Scientist: How does a binder cover a greasy patch that has charges of both signs around it? That is the problem posed by this mostly helical site on an ArnR1-like winged helix-turn-helix domain-containing protein from Treponema.

The target is: MTIADFVNEIMELFIKSASRPDDVLLVRDIFNKFSISQGSEKHLNFIKAVETLKSQGYISIEKRAAGLECLVLTTKGFESIKKVKRILCRSKIL

The starting minibinder is: NALKKELKEILEAAASGGSDEEEVLERMRDFMSKVKKDEKLLNESQDIFIKEMKKTKSKEAKEFMLDVFAWGFASNGGEEKLRKFLIRLALQ

Structure prediction before any mutation:
Amino acid sequence: MTIADFVNEIMELFIKSASRPDDVLLVRDIFNKFSISQGSEKHLNFIKAVETLKSQGYISIEKRAAGLECLVLTTKGFESIKKVKRILCRSKIL
Amino acid sequence: NALKKELKEILEAAASGGSDEEEVLERMRDFMSKVKKDEKLLNESQDIFIKEMKKTKSKEAKEFMLDVFAWGFASNGGEEKLRKFLIRLALQ
């Protein structure tokens, strides 16, 4: 999985979970889903994808109790997802 | 190169506002039917679309161009590929 693959898969996970602003994805769940080993090439590419999404303002990173890391959907990220859903719905009507 | 030229012509027709909208939609459906099974050609088509959309100044033309391109995927059973493309576009 490349950096671009992870960017796409992370946003697709938010779409599939019907996420709203401040909704989260648990990083450990993403590691399990894609079989990401600590220190692997997949792990590095995941980190770069998260930094890309964070730097562009689509997500933020939060640590919860017990040190659990979460990806948090921002308002900007949610508006991007909403636009994707709108276009998908419109194209089926055409 | 022939496919690249064909796609550019369809997108230019979509952007011009003078073309029959139904004809432009049918041309895009037919184009996508030719490239739908080749991931490399699909990726190249997406790159061409992004470039042509950046050249286009009219918001209305951009919206129709996107509708036409999205229809190409939808009319060829490509909903998952369309979703991935739309995510790519939204994160520009």
């Amino acid at each position: 999985m490349t950096i671009a693959d992870f960017v796409n898969e992370i946003m697709e996970l938010f779409i599939k979970s019907a996420s709203r602003p401040d909704d989260v994805l648990l990083v450990r769940d993403i590691f399990n889903k894609f079989s990401i080993s600590q220190g692997s090439e997949k792990h590095l590419n995941f980190i770069k994808a998260v930094e890309t999404l964070k730097s562009q303002g689509y997500i933020s990173i939060e640590k919860r109790a017990a040190g659990l890391e979460c990806l948090v959907l921002t308002t900007k990220g949610f508006e991007s997802i909403k636009k994707v859903k709108r276009i998908l719905c419109r194209s089926k009507i055409l | 190169n022939a496919l690249k030229k064909e796609l550019k012509e369809i997108l230019e027709a979509a952007a011009s506002g003078g073309s029959d909208e139904e004809e432009v939609l049918e041309r895009m459906r037919d184009f996508m039917s030719k490239v739908k099974k080749d991931e490399k050609l699909l990726n190249e088509s997406q790159d061409i679309f992004i470039k042509e959309m950046k050249k286009t100044k009219s918001k209305e033309a951009k919206e129709f161009m996107l509708d036409v391109f999205a229809w190409g995927f939808a009319s060829n059973g490509g909903e998952e590929k369309l979703r991935k493309f739309l995510i790519r576009l939204a994160l520009q």

Colleague: It meets the site mainly through its fourth and fifth helices. All structures and outcomes here are computed, with nothing measured in a lab. Each mutant is compared with the working design, meaning the best so far.

Scientist: What does alanine 70 to leucine do, in the binder's fourth helix?

Colleague: It scores below the starting design. Ala70 only grazes target Ile87 and Ser91, and with leucine the complex cannot be placed reliably. There may be too little room for it.

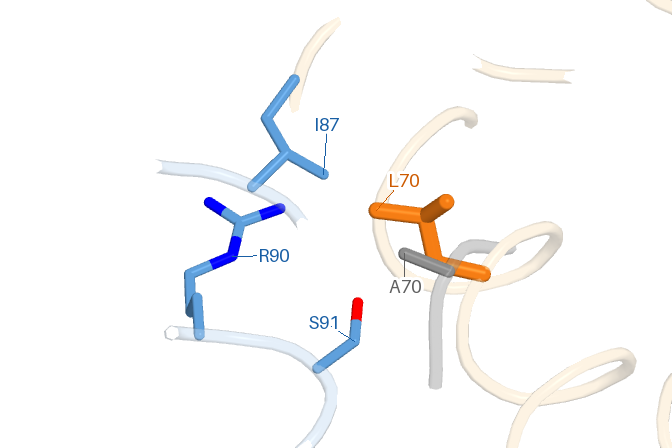
Alanine 70 to leucine near target Ile87, Arg90 and Ser91, with the old side chain gray, the new one orange and target residues blue. Throughout, dashed lines are the polar contacts of just the one model drawn; the description keeps to bonds found in a majority of the models.

Scientist: And arginine 83 to methionine, in the fifth helix?

Colleague: That scores above the start and becomes the working design. Methionine gives up arginine's salt bridge to target Glu12 but still lies against Glu12 and Leu88, while binder Leu91 gains a backbone hydrogen bond to target Tyr58. A flexible nonpolar chain probably suits this edge of the patch.

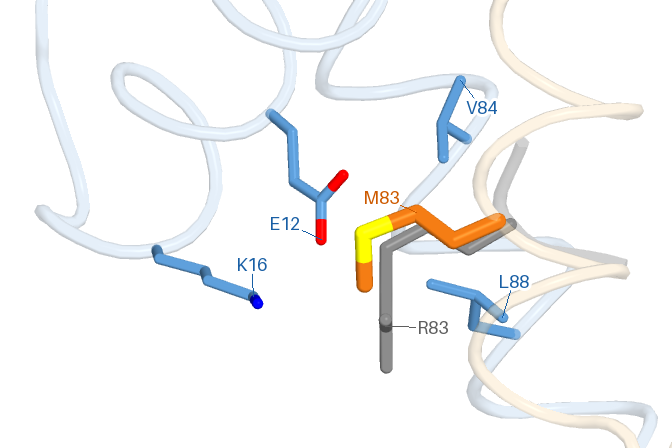
Arginine 83 to methionine, with target Glu12, Lys16, Val84 and Leu88.

Scientist: What about aspartate 67 to valine together with tryptophan 71 to histidine, both in the fourth helix?

Colleague: The pair scores far above the working design, and both are kept. Position 67 trades a salt bridge with target Arg90 for packing against Arg90 and Leu94. Position 71 trades contact with target Leu94 for a hydrogen bond to the backbone of target Ser91. Binder Glu63 also gains salt bridges to target Arg86 and Arg90. Neither swap can be credited alone.

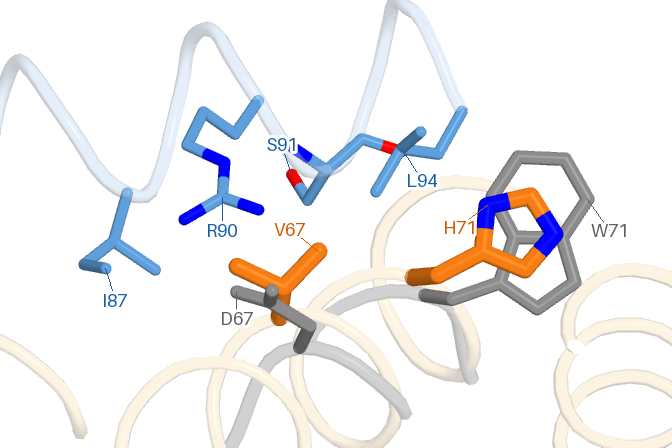
Aspartate 67 to valine and tryptophan 71 to histidine, with target Ile87, Arg90, Ser91 and Leu94.

Scientist: How about glutamate 63 to phenylalanine in that helix, plus glutamine 92 to glutamate at the binder's tail?

Colleague: This mutant scores far below the working design. Phe63 rests against target Arg86, Ile87 and Arg90 but cannot form salt bridges. Position 92 goes from brushing target Tyr58 to a backbone hydrogen bond with it. I suspect the lost charge pairing, though the swaps are not separated.

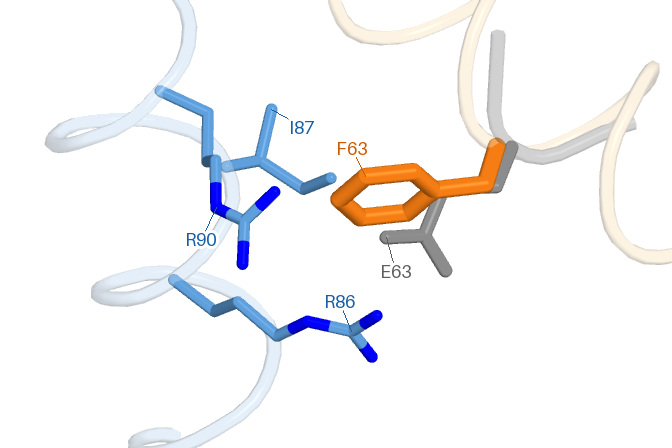
Glutamate 63 to phenylalanine, with target Arg86, Ile87 and Arg90.

Scientist: What follows from changing the binder's own isoleucine 87 to glutamine?

Colleague: A score far below the working design. From the fifth helix, isoleucine spans target Asn8, Met11, Glu12 and Ile15, whereas glutamine yields no dependable arrangement of the complex. Burying a polar amide there is likely costly.

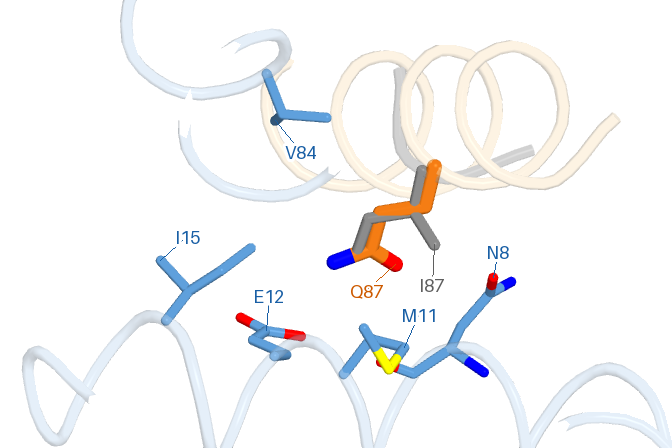
Binder isoleucine 87 to glutamine, with target Asn8, Met11, Glu12, Ile15 and Val84.

Scientist: And alanine 70 to leucine again, on the present working design?

Colleague: It scores far below. Alanine's light touch on target Ile87 and Ser91 again gives way to an uncertain placement, so the neighboring swaps apparently open no room.

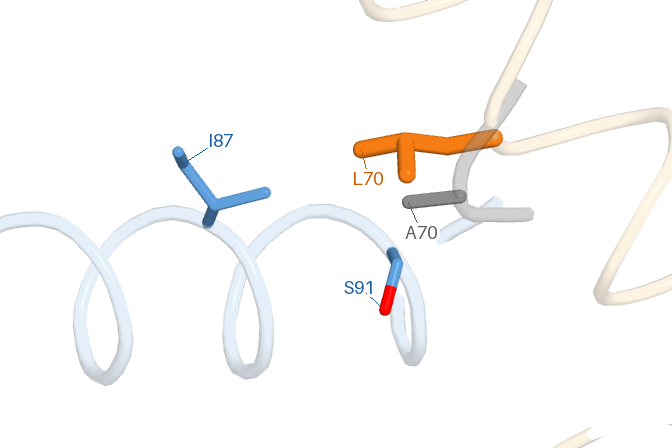
Alanine 70 to leucine, with target Ile87 and Ser91.

Scientist: How does leucine 82 to phenylalanine fare, in the fifth helix?

Colleague: Its score lands far below the working design. The ring keeps leucine's contact with target Leu88 and adds target Ile87, but binder His71 loses its hydrogen bond and binder Met83 leaves target Ile15. The bulk may push its neighbors out of position.

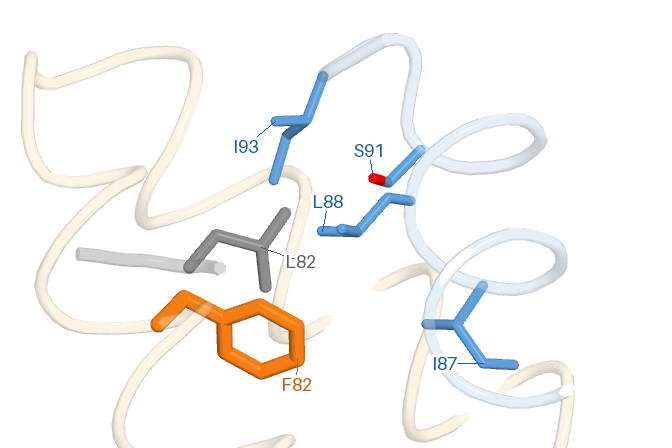
Leucine 82 to phenylalanine, with target Ile87, Leu88, Ser91 and Ile93.

Scientist: What about glutamate 63 to lysine?

Colleague: That scores far below the working design. The bridges to target Arg86 and Arg90 vanish, and lysine finds no lasting contact, as might be expected of a positive charge facing arginines.

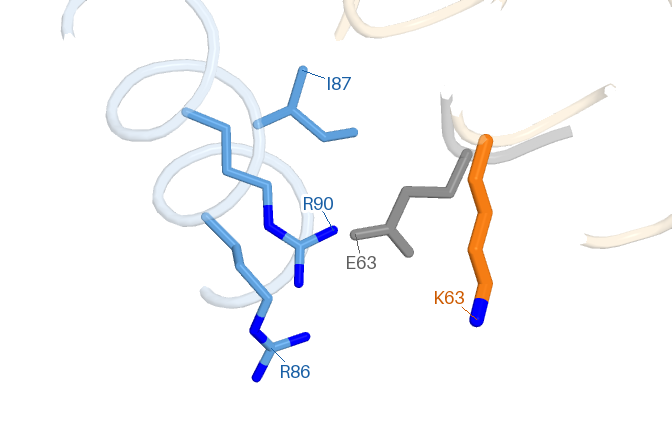
Glutamate 63 to lysine, with target Arg86, Ile87 and Arg90.

Scientist: Suppose leucine 82 to alanine comes with methionine 83 to glutamine?

Colleague: Together they score far below the working design. Ala82 hardly reaches target Leu88, while Gln83 keeps Leu88 but loses methionine's contacts with target Glu12 and Ile15. Thinner nonpolar cover is a plausible cause, though either swap could be responsible.

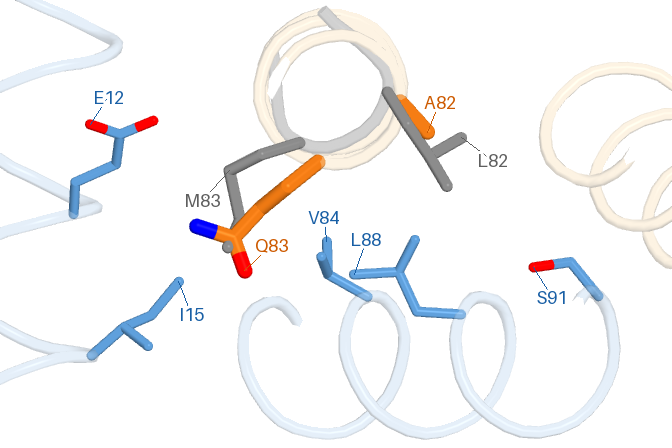
Leucine 82 to alanine and methionine 83 to glutamine, with target Glu12, Ile15 and Leu88.

Scientist: And asparagine 1 to serine, at the binder's tip?

Colleague: The mutant scores far below the working design. Neither residue holds a target contact, so local chemistry does not explain it. The modelled interface shifts elsewhere: binder Glu21 and Glu22 gain salt bridges, while binder Leu66 and Leu82 come away from target Ile87 and Leu88.

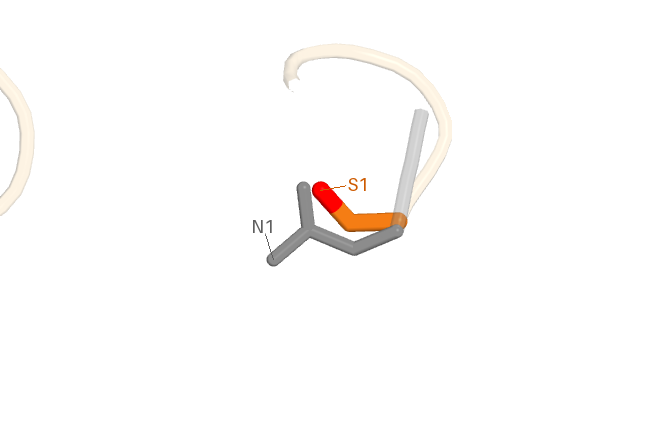
Asparagine 1 to serine, with the old binder laid onto the new pose and no target residue near enough to draw.

Scientist: What does leucine 66 to arginine do, in the fourth helix?

Colleague: It scores below the working design. Both side chains lie against target Ile87, so the contacts reveal little. A charged group may be a poorer partner for that hydrocarbon.

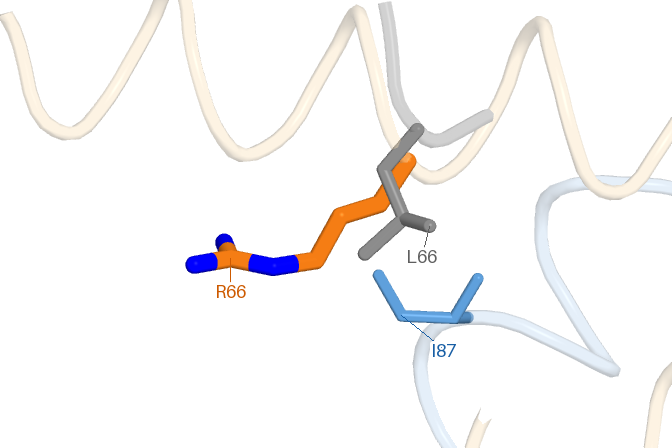
Leucine 66 to arginine, with target Ile87.

Scientist: How about glutamate 63 to arginine?

Colleague: Arginine scores far below glutamate. It merely skims target Arg90, with the salt bridges gone, and binder His71 loses its hydrogen bond too. Like charges probably repel here.

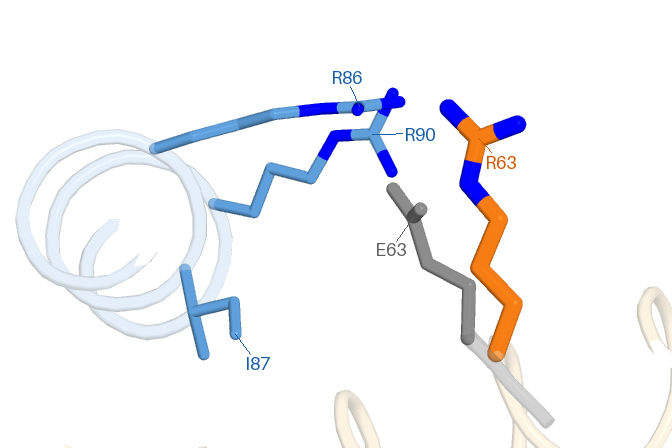
Glutamate 63 to arginine, with target Arg86, Ile87 and Arg90.

Scientist: And glutamate 63 to asparagine?

Colleague: That also scores far below the working design. Shorter and neutral, asparagine keeps no consistent hold on the target, which suggests that avoiding repulsion is not enough.

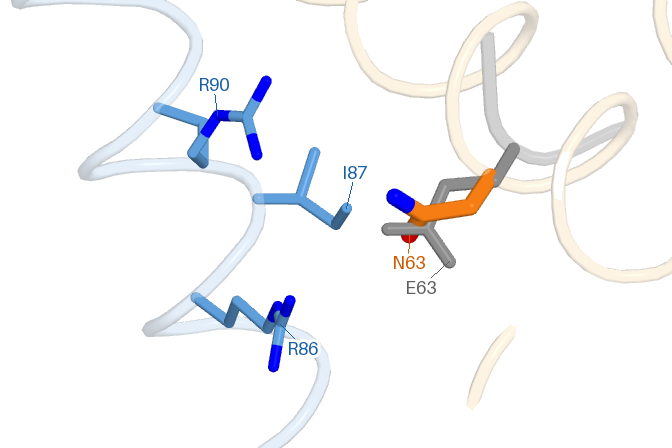
Glutamate 63 to asparagine, with target Arg86, Ile87 and Arg90.

Scientist: What of glutamate 63 to glutamine?

Colleague: Again the score is far below. Glutamine has nearly glutamate's shape, yet only a glancing contact with target Arg90 replaces the bridges. This is the clearest sign that the negative charge itself matters.

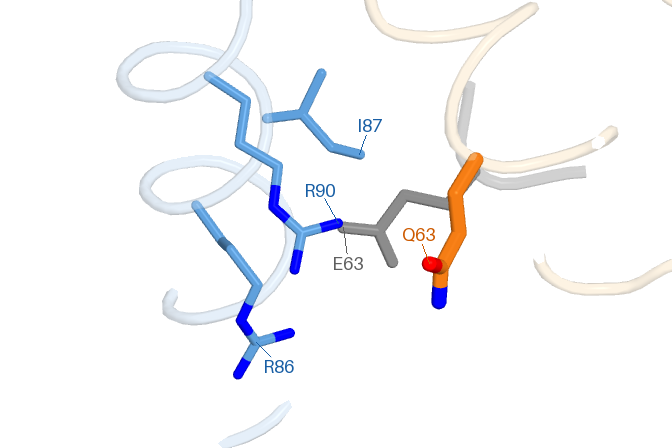
Glutamate 63 to glutamine, with target Arg86, Ile87 and Arg90.

Scientist: How does alanine 70 to valine fare?

Colleague: It scores far below the working design. Valine presses against target Ile87 and Ser91, which alanine only grazes, so more contact need not help. As with leucine, I infer that extra bulk hinders the helix's close approach.

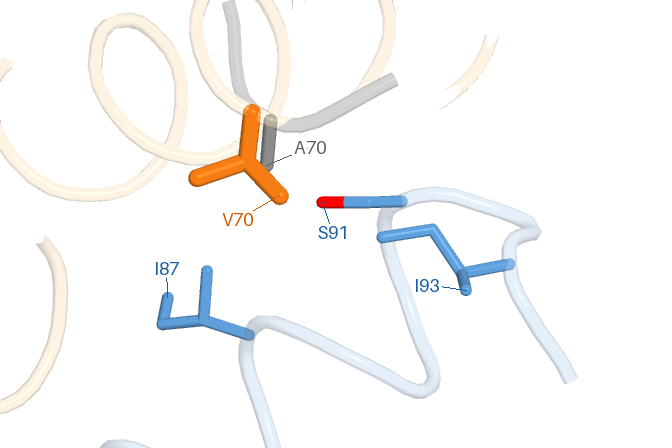
Alanine 70 to valine, with target Ile87, Ser91 and Ile93.

Scientist: And leucine 25 to alanine, in the second helix?

Colleague: This mutant scores above the working design and takes its place. Alanine still touches target Leu94, as leucine does, and binder His71 now reaches Leu94 too. The smaller side chain may let the target's tail settle closer.

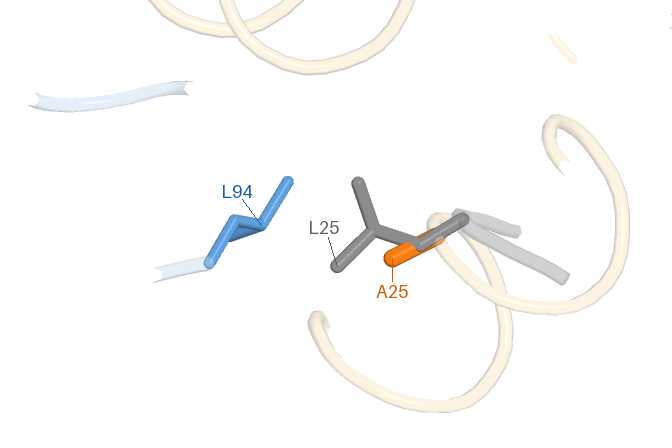
Leucine 25 to alanine, with target Leu94.

Scientist: What about arginine 29 to glutamate, in the same helix?

Colleague: It scores about level with the working design and is not kept. Neither side chain steadily engages the target, which may be why reversing the charge matters little.

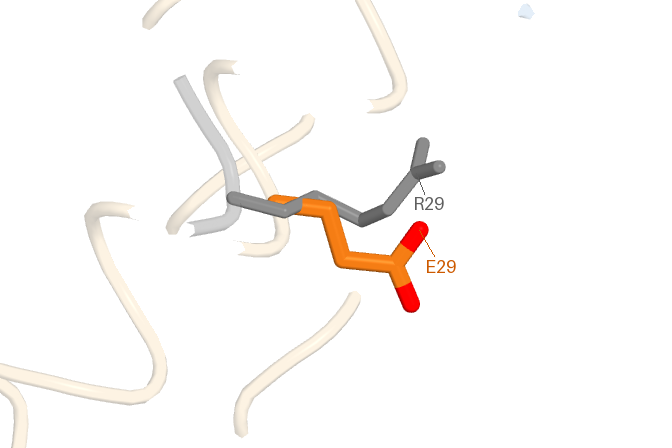
Arginine 29 to glutamate, with no target residue near enough to draw.

Scientist: Which design comes out best overall?

Colleague: The one carrying leucine 25 to alanine, aspartate 67 to valine, tryptophan 71 to histidine and arginine 83 to methionine. It scores far above the start, with a confidently predicted interface.

Its sequence is: NALKKELKEILEAAASGGSDEEEVAERMRDFMSKVKKDEKLLNESQDIFIKEMKKTKSKEAKEFMLVVFAHGFASNGGEEKLMKFLIRLALQ

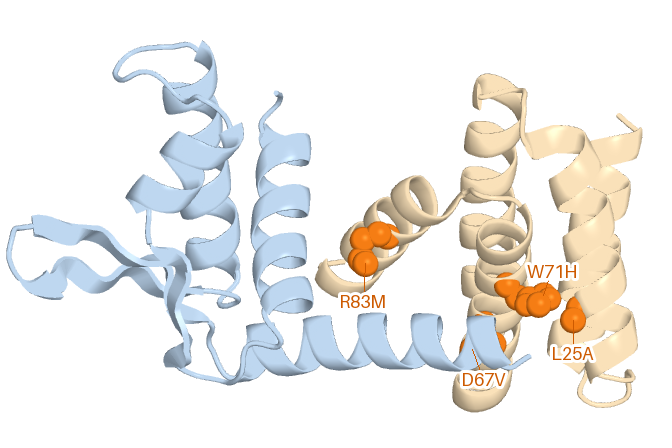
The final complex, with the target pale blue, the binder pale orange and side chains that differ from the start as orange spheres.

Scientist: So what does this target want from a binder?

Colleague: The predictions favor a closely fitted nonpolar center. Binder Ile87 covers target Met11 and Ile15, binder Leu82 and Met83 meet target Leu88, and binder Leu66 meets target Ile87. Binder Leu86 and Leu91 extend that surface, though no mutant tests them.

At the rim, they favor a negative glutamate at binder position 63, facing target Arg86 and Arg90. Near the target's tail they favor a small binder Ala25, along with the pairing of nonpolar Val67 and hydrogen-bonding His71. They disfavor neutral or positive residues at binder position 63, added bulk at 70 or 82, arginine at 66 and a polar amide at 87.